Target, small ribosomal subunit protein bS6 from Candidatus Saccharibacteria (possibly one domain of it): MEYELTVLIHPDLESDLEKPLTKVRELIKSTGGTIKNEDVWGKKKLAYRIKKEDFAVYVCFEVELPADAPLKISNTLNITDEVLRYLLVKVDEKERKALAAAKKNAGEDSEEE

Starting design, a 66-residue minibinder: SMIEEAIRAEKVARRNSKLAQAEANRTGSPEDKRIAEEALDRLGQAVLRVILLEDIRDAMRERQNQ

The site centers on the target's β-sheet, where Thr6, Leu8, Trp41, Tyr58 and Leu87 form a largely nonpolar surface bordered by the charges of Glu4, Lys44, Glu62 and Arg85. The binder's second helix lies across this surface and reaches a target loop carrying Tyr48, while its first helix runs past the acidic residues toward the target's C-terminal helix.

Every structure and outcome here is a computed view of the interface, and none comes from an experiment. Each mutant is compared with the parent, the best design up to that point. Residues belong to the binder unless identified as the target's.

## Mutant 1: Arg14→Gln + Leu43→Ser

Arg14, in the first helix, forms a salt bridge with target Glu4, and Leu43, in the second, rests on target Trp41. The pair is expected to hurt badly, and no reliable bound arrangement emerges. Losing a charge pair and a nonpolar contact together may be too much, though their shares cannot be separated.

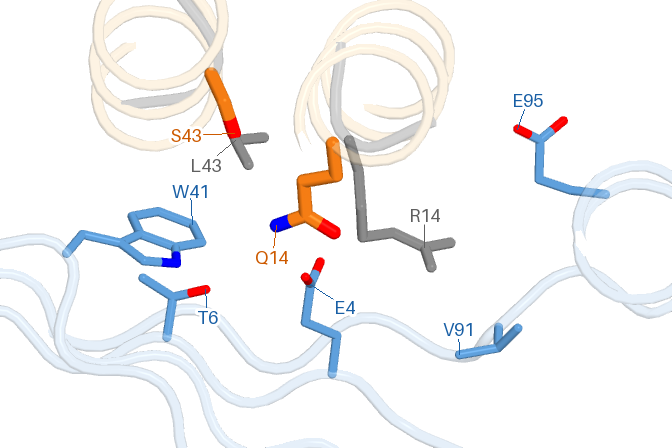
Arg14→Gln + Leu43→Ser overlaid on the parent's pose near target Glu4 and Trp41, with old side chains gray, new ones orange and target residues blue. Throughout, dashed lines are the polar contacts of just the one model drawn; some don't hold up in repeat predictions, and the text doesn't count them.

## Mutant 2: Val47→Leu + Glu54→Asp

Val47 sits among target Thr6, Trp41, Tyr58 and Leu87, whereas Glu54 only grazes that leucine. Computed binding goes down sharply, and the binder's placement becomes uncertain. Val47 is the more enclosed residue, so a poor fit for the longer leucine is the likelier cause.

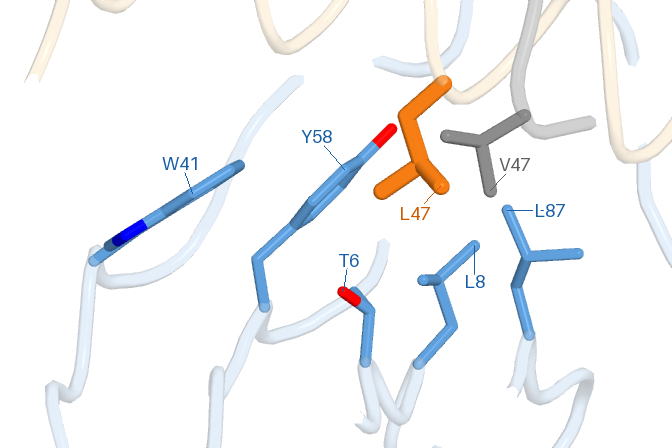
Val47→Leu among target Thr6, Leu8, Trp41, Tyr58 and Leu87.

## Mutant 3: Gln45→Asp + Leu52→Phe

Both positions are in the second helix. Gln45 has no lasting contact, while Leu52 lies against target Tyr48 and shares a backbone hydrogen bond with it. The predicted effect is positive, and this mutant becomes the parent. Asp45 gains a salt bridge to target Lys44, and Phe52 keeps the leucine's contacts. The added charge pair, the larger nonpolar surface or both could be responsible.

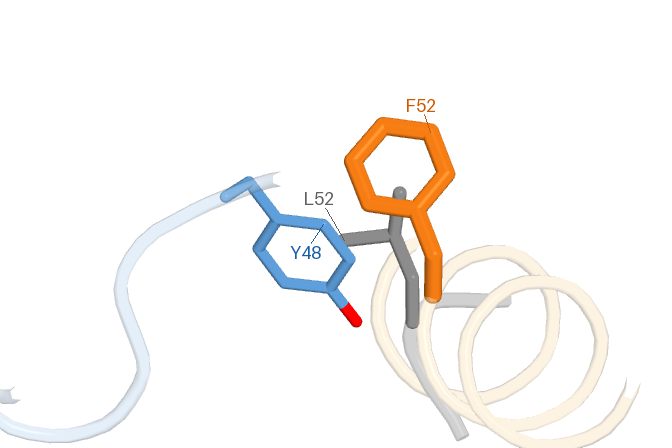
Leu52→Phe beside target Tyr48.

## Mutant 4: Val12→Ile + Phe52→Leu

Val12, in the first helix, makes no steady contact, and Phe52 leans on target Tyr48. These changes are expected to reduce affinity. Ile12 also stays clear of the target, and Leu52 retains both the packing and the backbone hydrogen bond, so the contacts leave the decline unexplained.

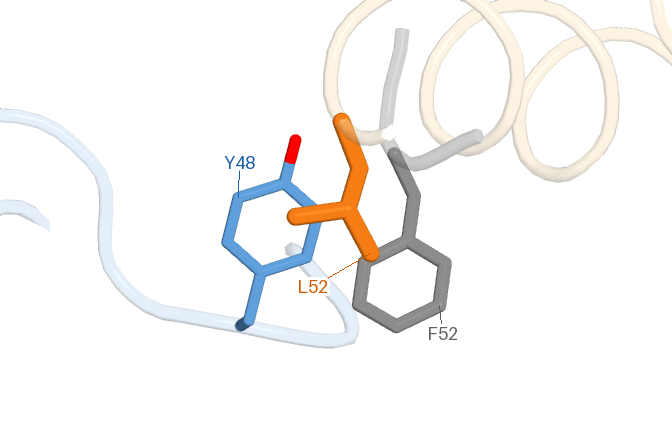
Phe52→Leu next to target Tyr48.

## Mutant 5: Arg14→Thr + Ile51→Leu

Arg14 pairs with target Glu4, and Ile51 nestles against target Leu8, Arg85, Tyr86 and Leu87. The predicted effect is strongly negative, with no convincing complex. Leucine matches isoleucine in size but branches differently, which may matter in so close a fit. The loss of arginine's charge could also contribute.

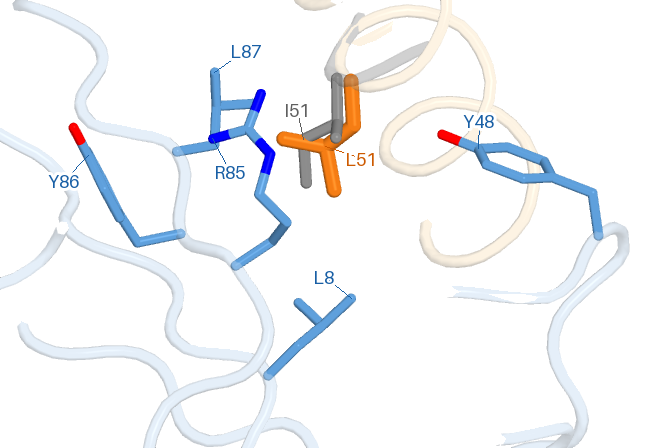
Arg14→Thr + Ile51→Leu overlaid on the parent's pose, showing position 51 near target Leu8, Arg85, Tyr86 and Leu87.

## Mutant 6: Asp45→Pro + Phe52→Tyr

Asp45 bridges to target Lys44, and Phe52 contacts target Tyr48. Computed binding falls steeply, and the mutant finds no dependable position. Proline is the natural suspect: it removes the charge and, lacking a backbone amide hydrogen, probably distorts the helix that covers the sheet.

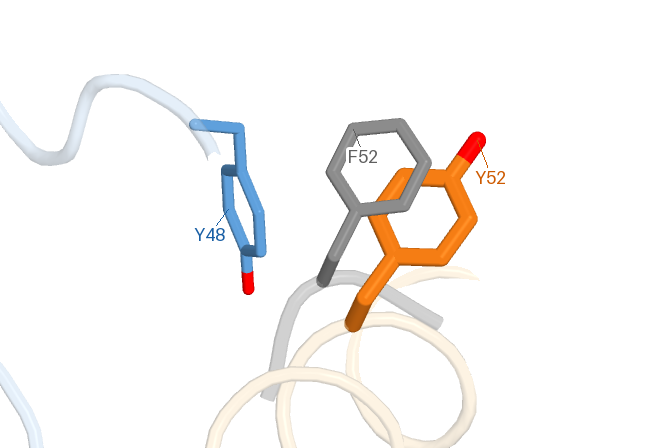
Phe52→Tyr alongside target Tyr48.

## Mutant 7: Asp41→Ile + Phe52→Leu

Asp41 in the second helix also forms a salt bridge with target Lys44, while Phe52 meets target Tyr48. The combination is expected to reduce affinity greatly and leaves the binding mode unresolved. Leu52 accompanied a smaller loss in mutant 4, which points toward position 41, where a nonpolar side chain cannot complement the lysine's charge.

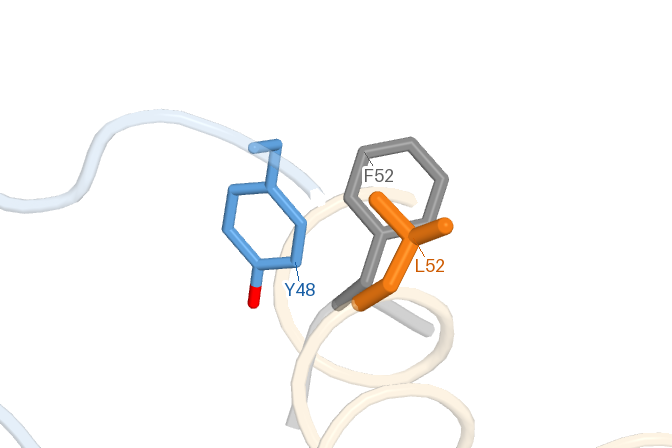
Phe52→Leu with target Tyr48.

## Mutant 8: Lys11→His + Phe52→Trp

Lys11, in the first helix, touches target Val89, hydrogen-bonds to the backbone of target Lys90 and pairs with target Glu95. Phe52 again starts against target Tyr48. Computed binding stays about level, so the parent stands. His11 packs against target Val89, Asp92 and Glu95 without the lysine's polar bonds, and Trp52 keeps the tyrosine contact but loses the backbone bond. Either those bonds matter little or the new packing offsets them.

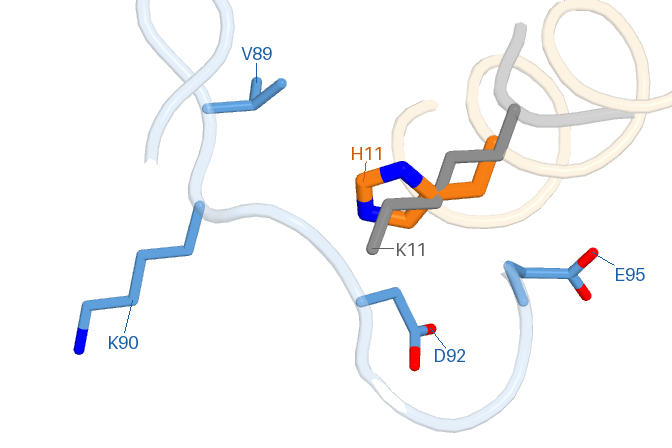
Lys11→His near target Val89, Lys90, Asp92 and Glu95.

## Mutant 9: Arg14→Asn + Lys18→Tyr

Arg14 and Lys18 lie a helical turn apart and form salt bridges with target Glu4 and Glu62, respectively. Replacing both is expected to hurt severely, and no trustworthy pose remains. Removing neighboring positive charges plausibly leaves the first helix poorly matched to this acidic patch.

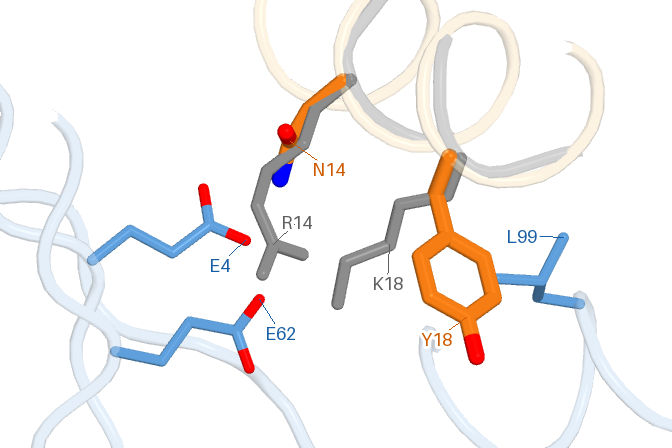
Arg14→Asn + Lys18→Tyr overlaid on the parent's pose near target Glu4, Glu62 and Leu99.

## Mutant 10: Ile51→Tyr + Asp55→Tyr

Ile51 fits between target Leu8 and the strand bearing target Arg85, and Asp55 pairs with that arginine. Computed binding goes down heavily, with no settled placement. A bulky ring probably crowds the space that isoleucine fills, and the other tyrosine cannot replace the acid's charge.

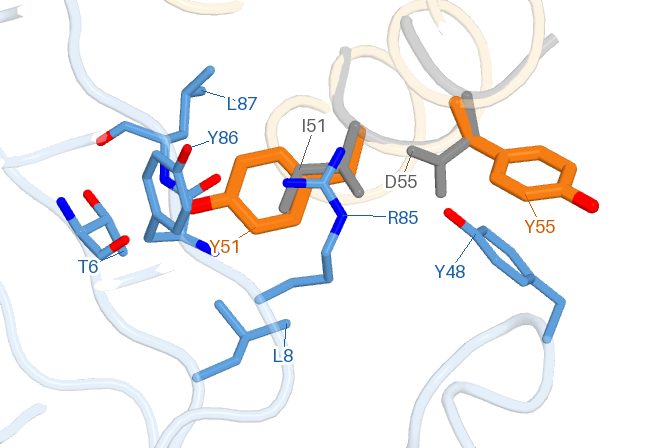
Ile51→Tyr + Asp55→Tyr overlaid on the parent's pose near target Leu8, Tyr48, Arg85 and Leu87.

## Mutant 11: Glu10→Tyr + Ser17→Phe

In the first helix, Glu10 sits close to the like charge of target Glu4, and Ser17 has no regular partner. This pair is expected to enhance affinity substantially, and the mutant becomes the parent.

Tyr10 hydrogen-bonds to target Glu4 and packs against target Leu87 and Val89, while Phe17 only brushes target Asp39 and Trp41. Elsewhere, Leu40 gains contact with target Lys44, but Asp45 loses its salt bridge and Gly44 its backbone hydrogen bond to target Tyr58. Turning a repulsion into a hydrogen bond with added packing is the likeliest source of the gain, although Tyr10 is not tested alone.

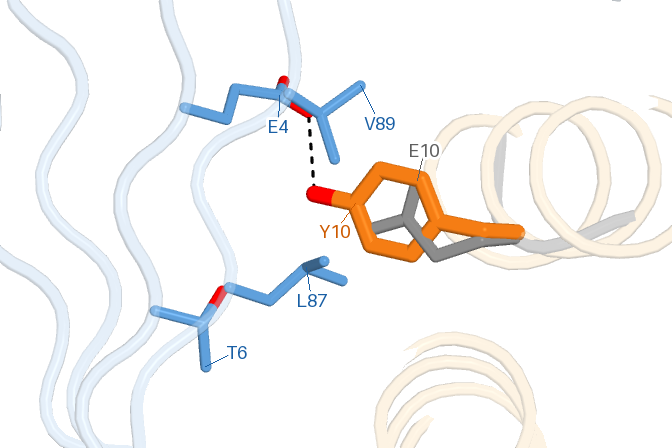
Glu10→Tyr near target Glu4, Thr6, Leu87 and Val89, with the previous binder overlaid on the new pose.

## Mutant 12: Gly44→Lys + Phe52→Leu

Gly44, in the second helix, scarcely reaches target Tyr58, and Phe52 packs against target Tyr48. The changes are expected to help, and both carry forward into a new parent.

The binder's new Lys44 lies against target Trp41, Lys44 and Tyr58 and hydrogen-bonds to the tryptophan's backbone. Leu52 makes a backbone bond to target Tyr48, and the Asp45 salt bridge returns, while Arg14, Leu40 and Leu48 each give up an interaction. Lysine probably fills space that glycine leaves empty, and it also favors a helix more than glycine does.

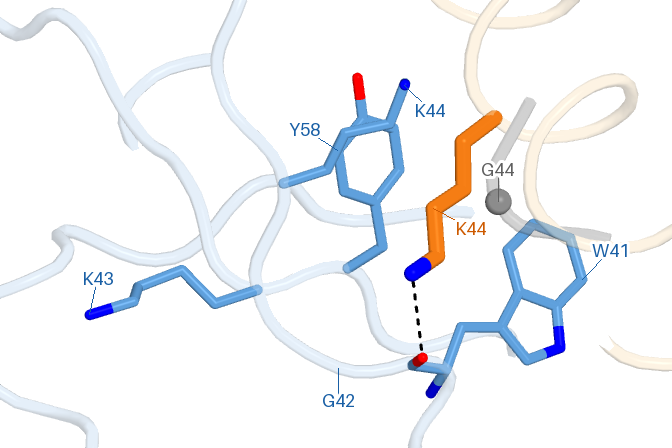
Gly44→Lys beside target Trp41, Lys44 and Tyr58.

## Mutant 13: Ala22→Glu + Lys44→Gln

Ala22 lightly touches target Ala106, and the binder's Lys44 spans target Trp41, Lys44 and Tyr58. The predicted effect is neutral, and the parent is kept. Glu22 forms a salt bridge with target Lys103. Gln44 preserves the packing, with a backbone hydrogen bond to target Tyr58 replacing the bond to the tryptophan. Filling position 44 may matter more than charging it, unless the new salt bridge masks a loss.

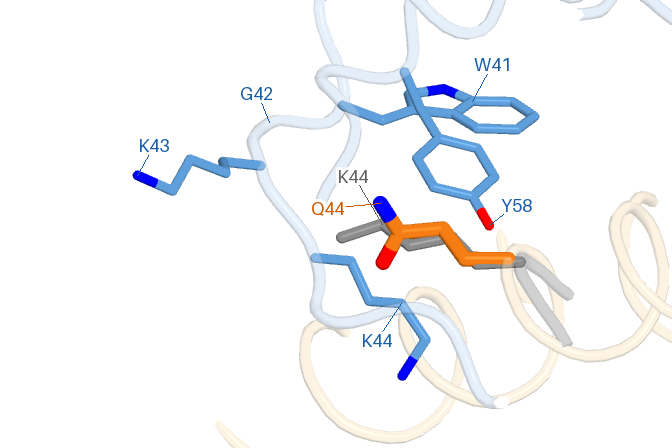
Lys44→Gln beside target Trp41, Lys44 and Tyr58.

## Mutant 14: Asp41→Ser + Val47→Ile

Asp41 packs and pairs with target Lys44, and Val47 contacts target Thr6, Tyr58 and Leu87. Here computed binding goes down. Ser41 loses the salt bridge and hardly reaches the lysine, while Ile47 keeps valine's partners and adds target Trp41. The missing charge would agree with mutant 7 and crowding with mutant 2, so either could be the cause.

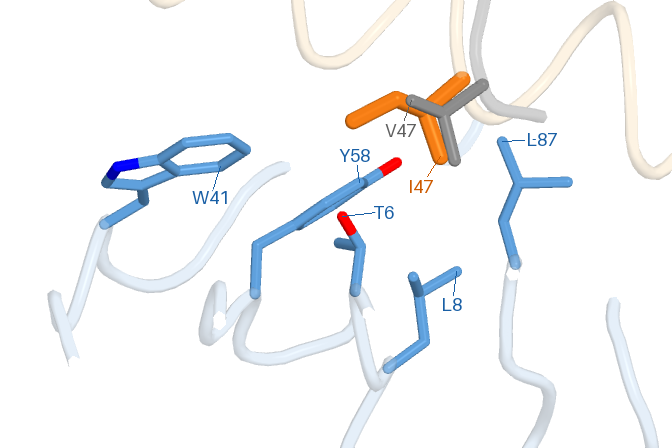
Val47→Ile among target Thr6, Leu8, Trp41, Tyr58 and Leu87.

## Mutant 15: Arg14→Asn + Asp55→Glu

Arg14 and Asp55 form salt bridges with target Glu4 and Arg85, respectively. Expected affinity is essentially unchanged, and the parent stays. Glu55 keeps its bridge, Asn14 hydrogen-bonds to target Glu4, and Lys18 now pairs with that glutamate. Leu19 also gains contact with target Leu99 and Lys103. Arginine thus appears dispensable in this parent, perhaps because Tyr10 and Lys18, both absent from mutant 9, engage the same acid.

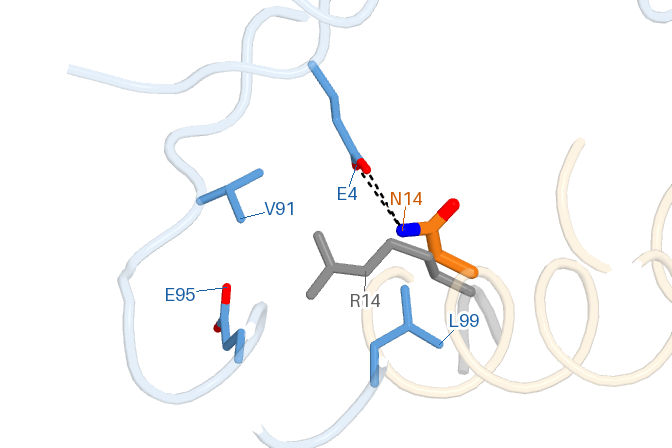
Arg14→Asn near target Glu4, Val91, Glu95 and Leu99.

## Mutant 16: Ala22→Gly + Leu52→Ala

Ala22 skims target Ala106, and Leu52 has packing and a backbone bond with target Tyr48. Trimming both is expected to make little difference, so neither change is kept. Gly22 remains marginal, and Ala52 still touches the tyrosine without the hydrogen bond. Bulk at position 52 seems unnecessary in this parent.

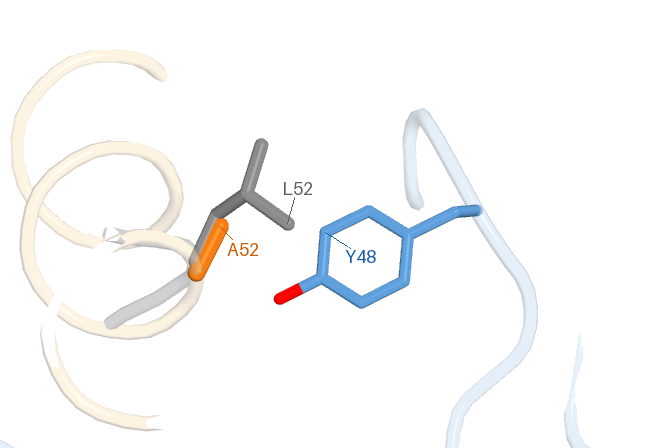
Leu52→Ala facing target Tyr48.

## Mutant 17: Leu19→Thr + Arg26→Ala

Late in the first helix, Leu19 rests on target Ala102, and Arg26 has no consistent contact. Computed binding holds steady, leaving the parent in place. Thr19 and Ala26 merely graze target Ala102 and Ala106, respectively, suggesting that this edge of the interface contributes little.

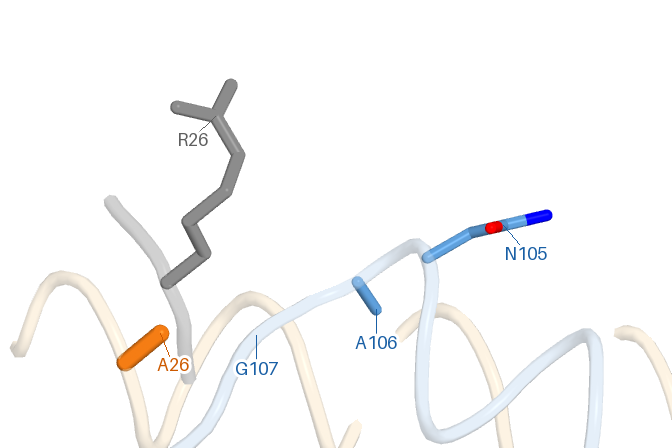
Arg26→Ala near target Asn105, Ala106 and Gly107.

## Mutant 18: Leu19→Ile + Leu52→Phe

Leu19 meets target Ala102, and Leu52 meets target Tyr48. The predicted effect is negligible, and the parent is retained. Ile19 loses steady contact, while Phe52 reproduces leucine's interactions. Both positions appear permissive, which makes Lys44 the more plausible source of the gain in mutant 12.

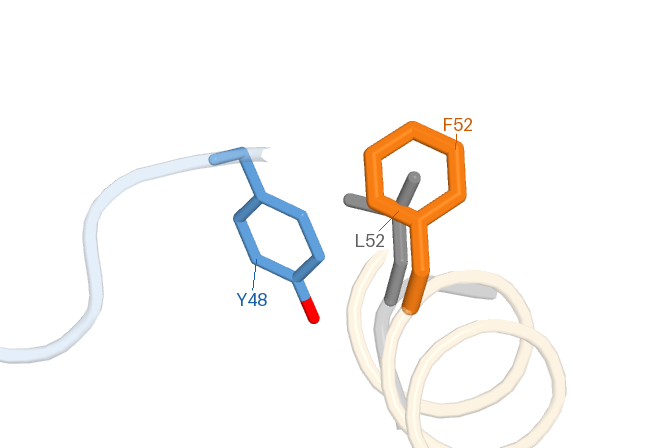
Leu52→Phe against target Tyr48.

## What the target wants

The best design overall is mutant 12, which carries Glu10→Tyr + Ser17→Phe + Gly44→Lys + Gln45→Asp relative to the start, with position 52 back at leucine. Its interface is modelled with confidence, and its predicted binding is far better than the starting design's.

Final sequence: SMIEEAIRAYKVARRNFKLAQAEANRTGSPEDKRIAEEALDRLKDAVLRVILLEDIRDAMRERQNQ

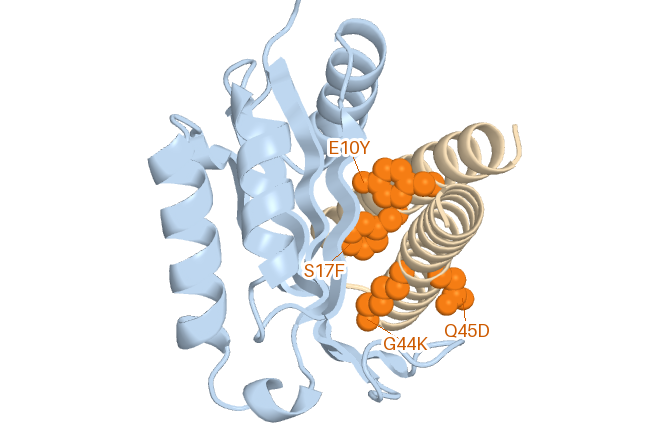
The whole final complex, with the target pale blue, the binder pale orange and side chains that differ from the start as orange spheres.

The predictions favor a closely fitted nonpolar face on the second helix. Val47 and Ile51 lie at its center, supported by Leu40 and Leu43 on target Trp41, Leu48 on the target loop and Val50 on target Leu87. Every mutant altering position 47 or 51 fares worse, though always with a second change, so even conservative swaps there deserve caution.

Around that face, the predictions favor acids at 41 and 45 for target Lys44, aspartate or glutamate at 55 for target Arg85, and a long polar side chain such as lysine or glutamine at 44. On the first helix, they favor tyrosine at 10, introduced together with Phe17, and positive charge near target Glu4 and Glu62, supplied by Arg14 and Lys18. Positions 19, 22, 26 and 52 look comparatively tolerant.

The choices to avoid, by the same predictions, are an acid facing target Glu4, proline within the second helix, extra bulk at its center, loss of the acid at 41, and removal of the positive charges at 14 and 18 together.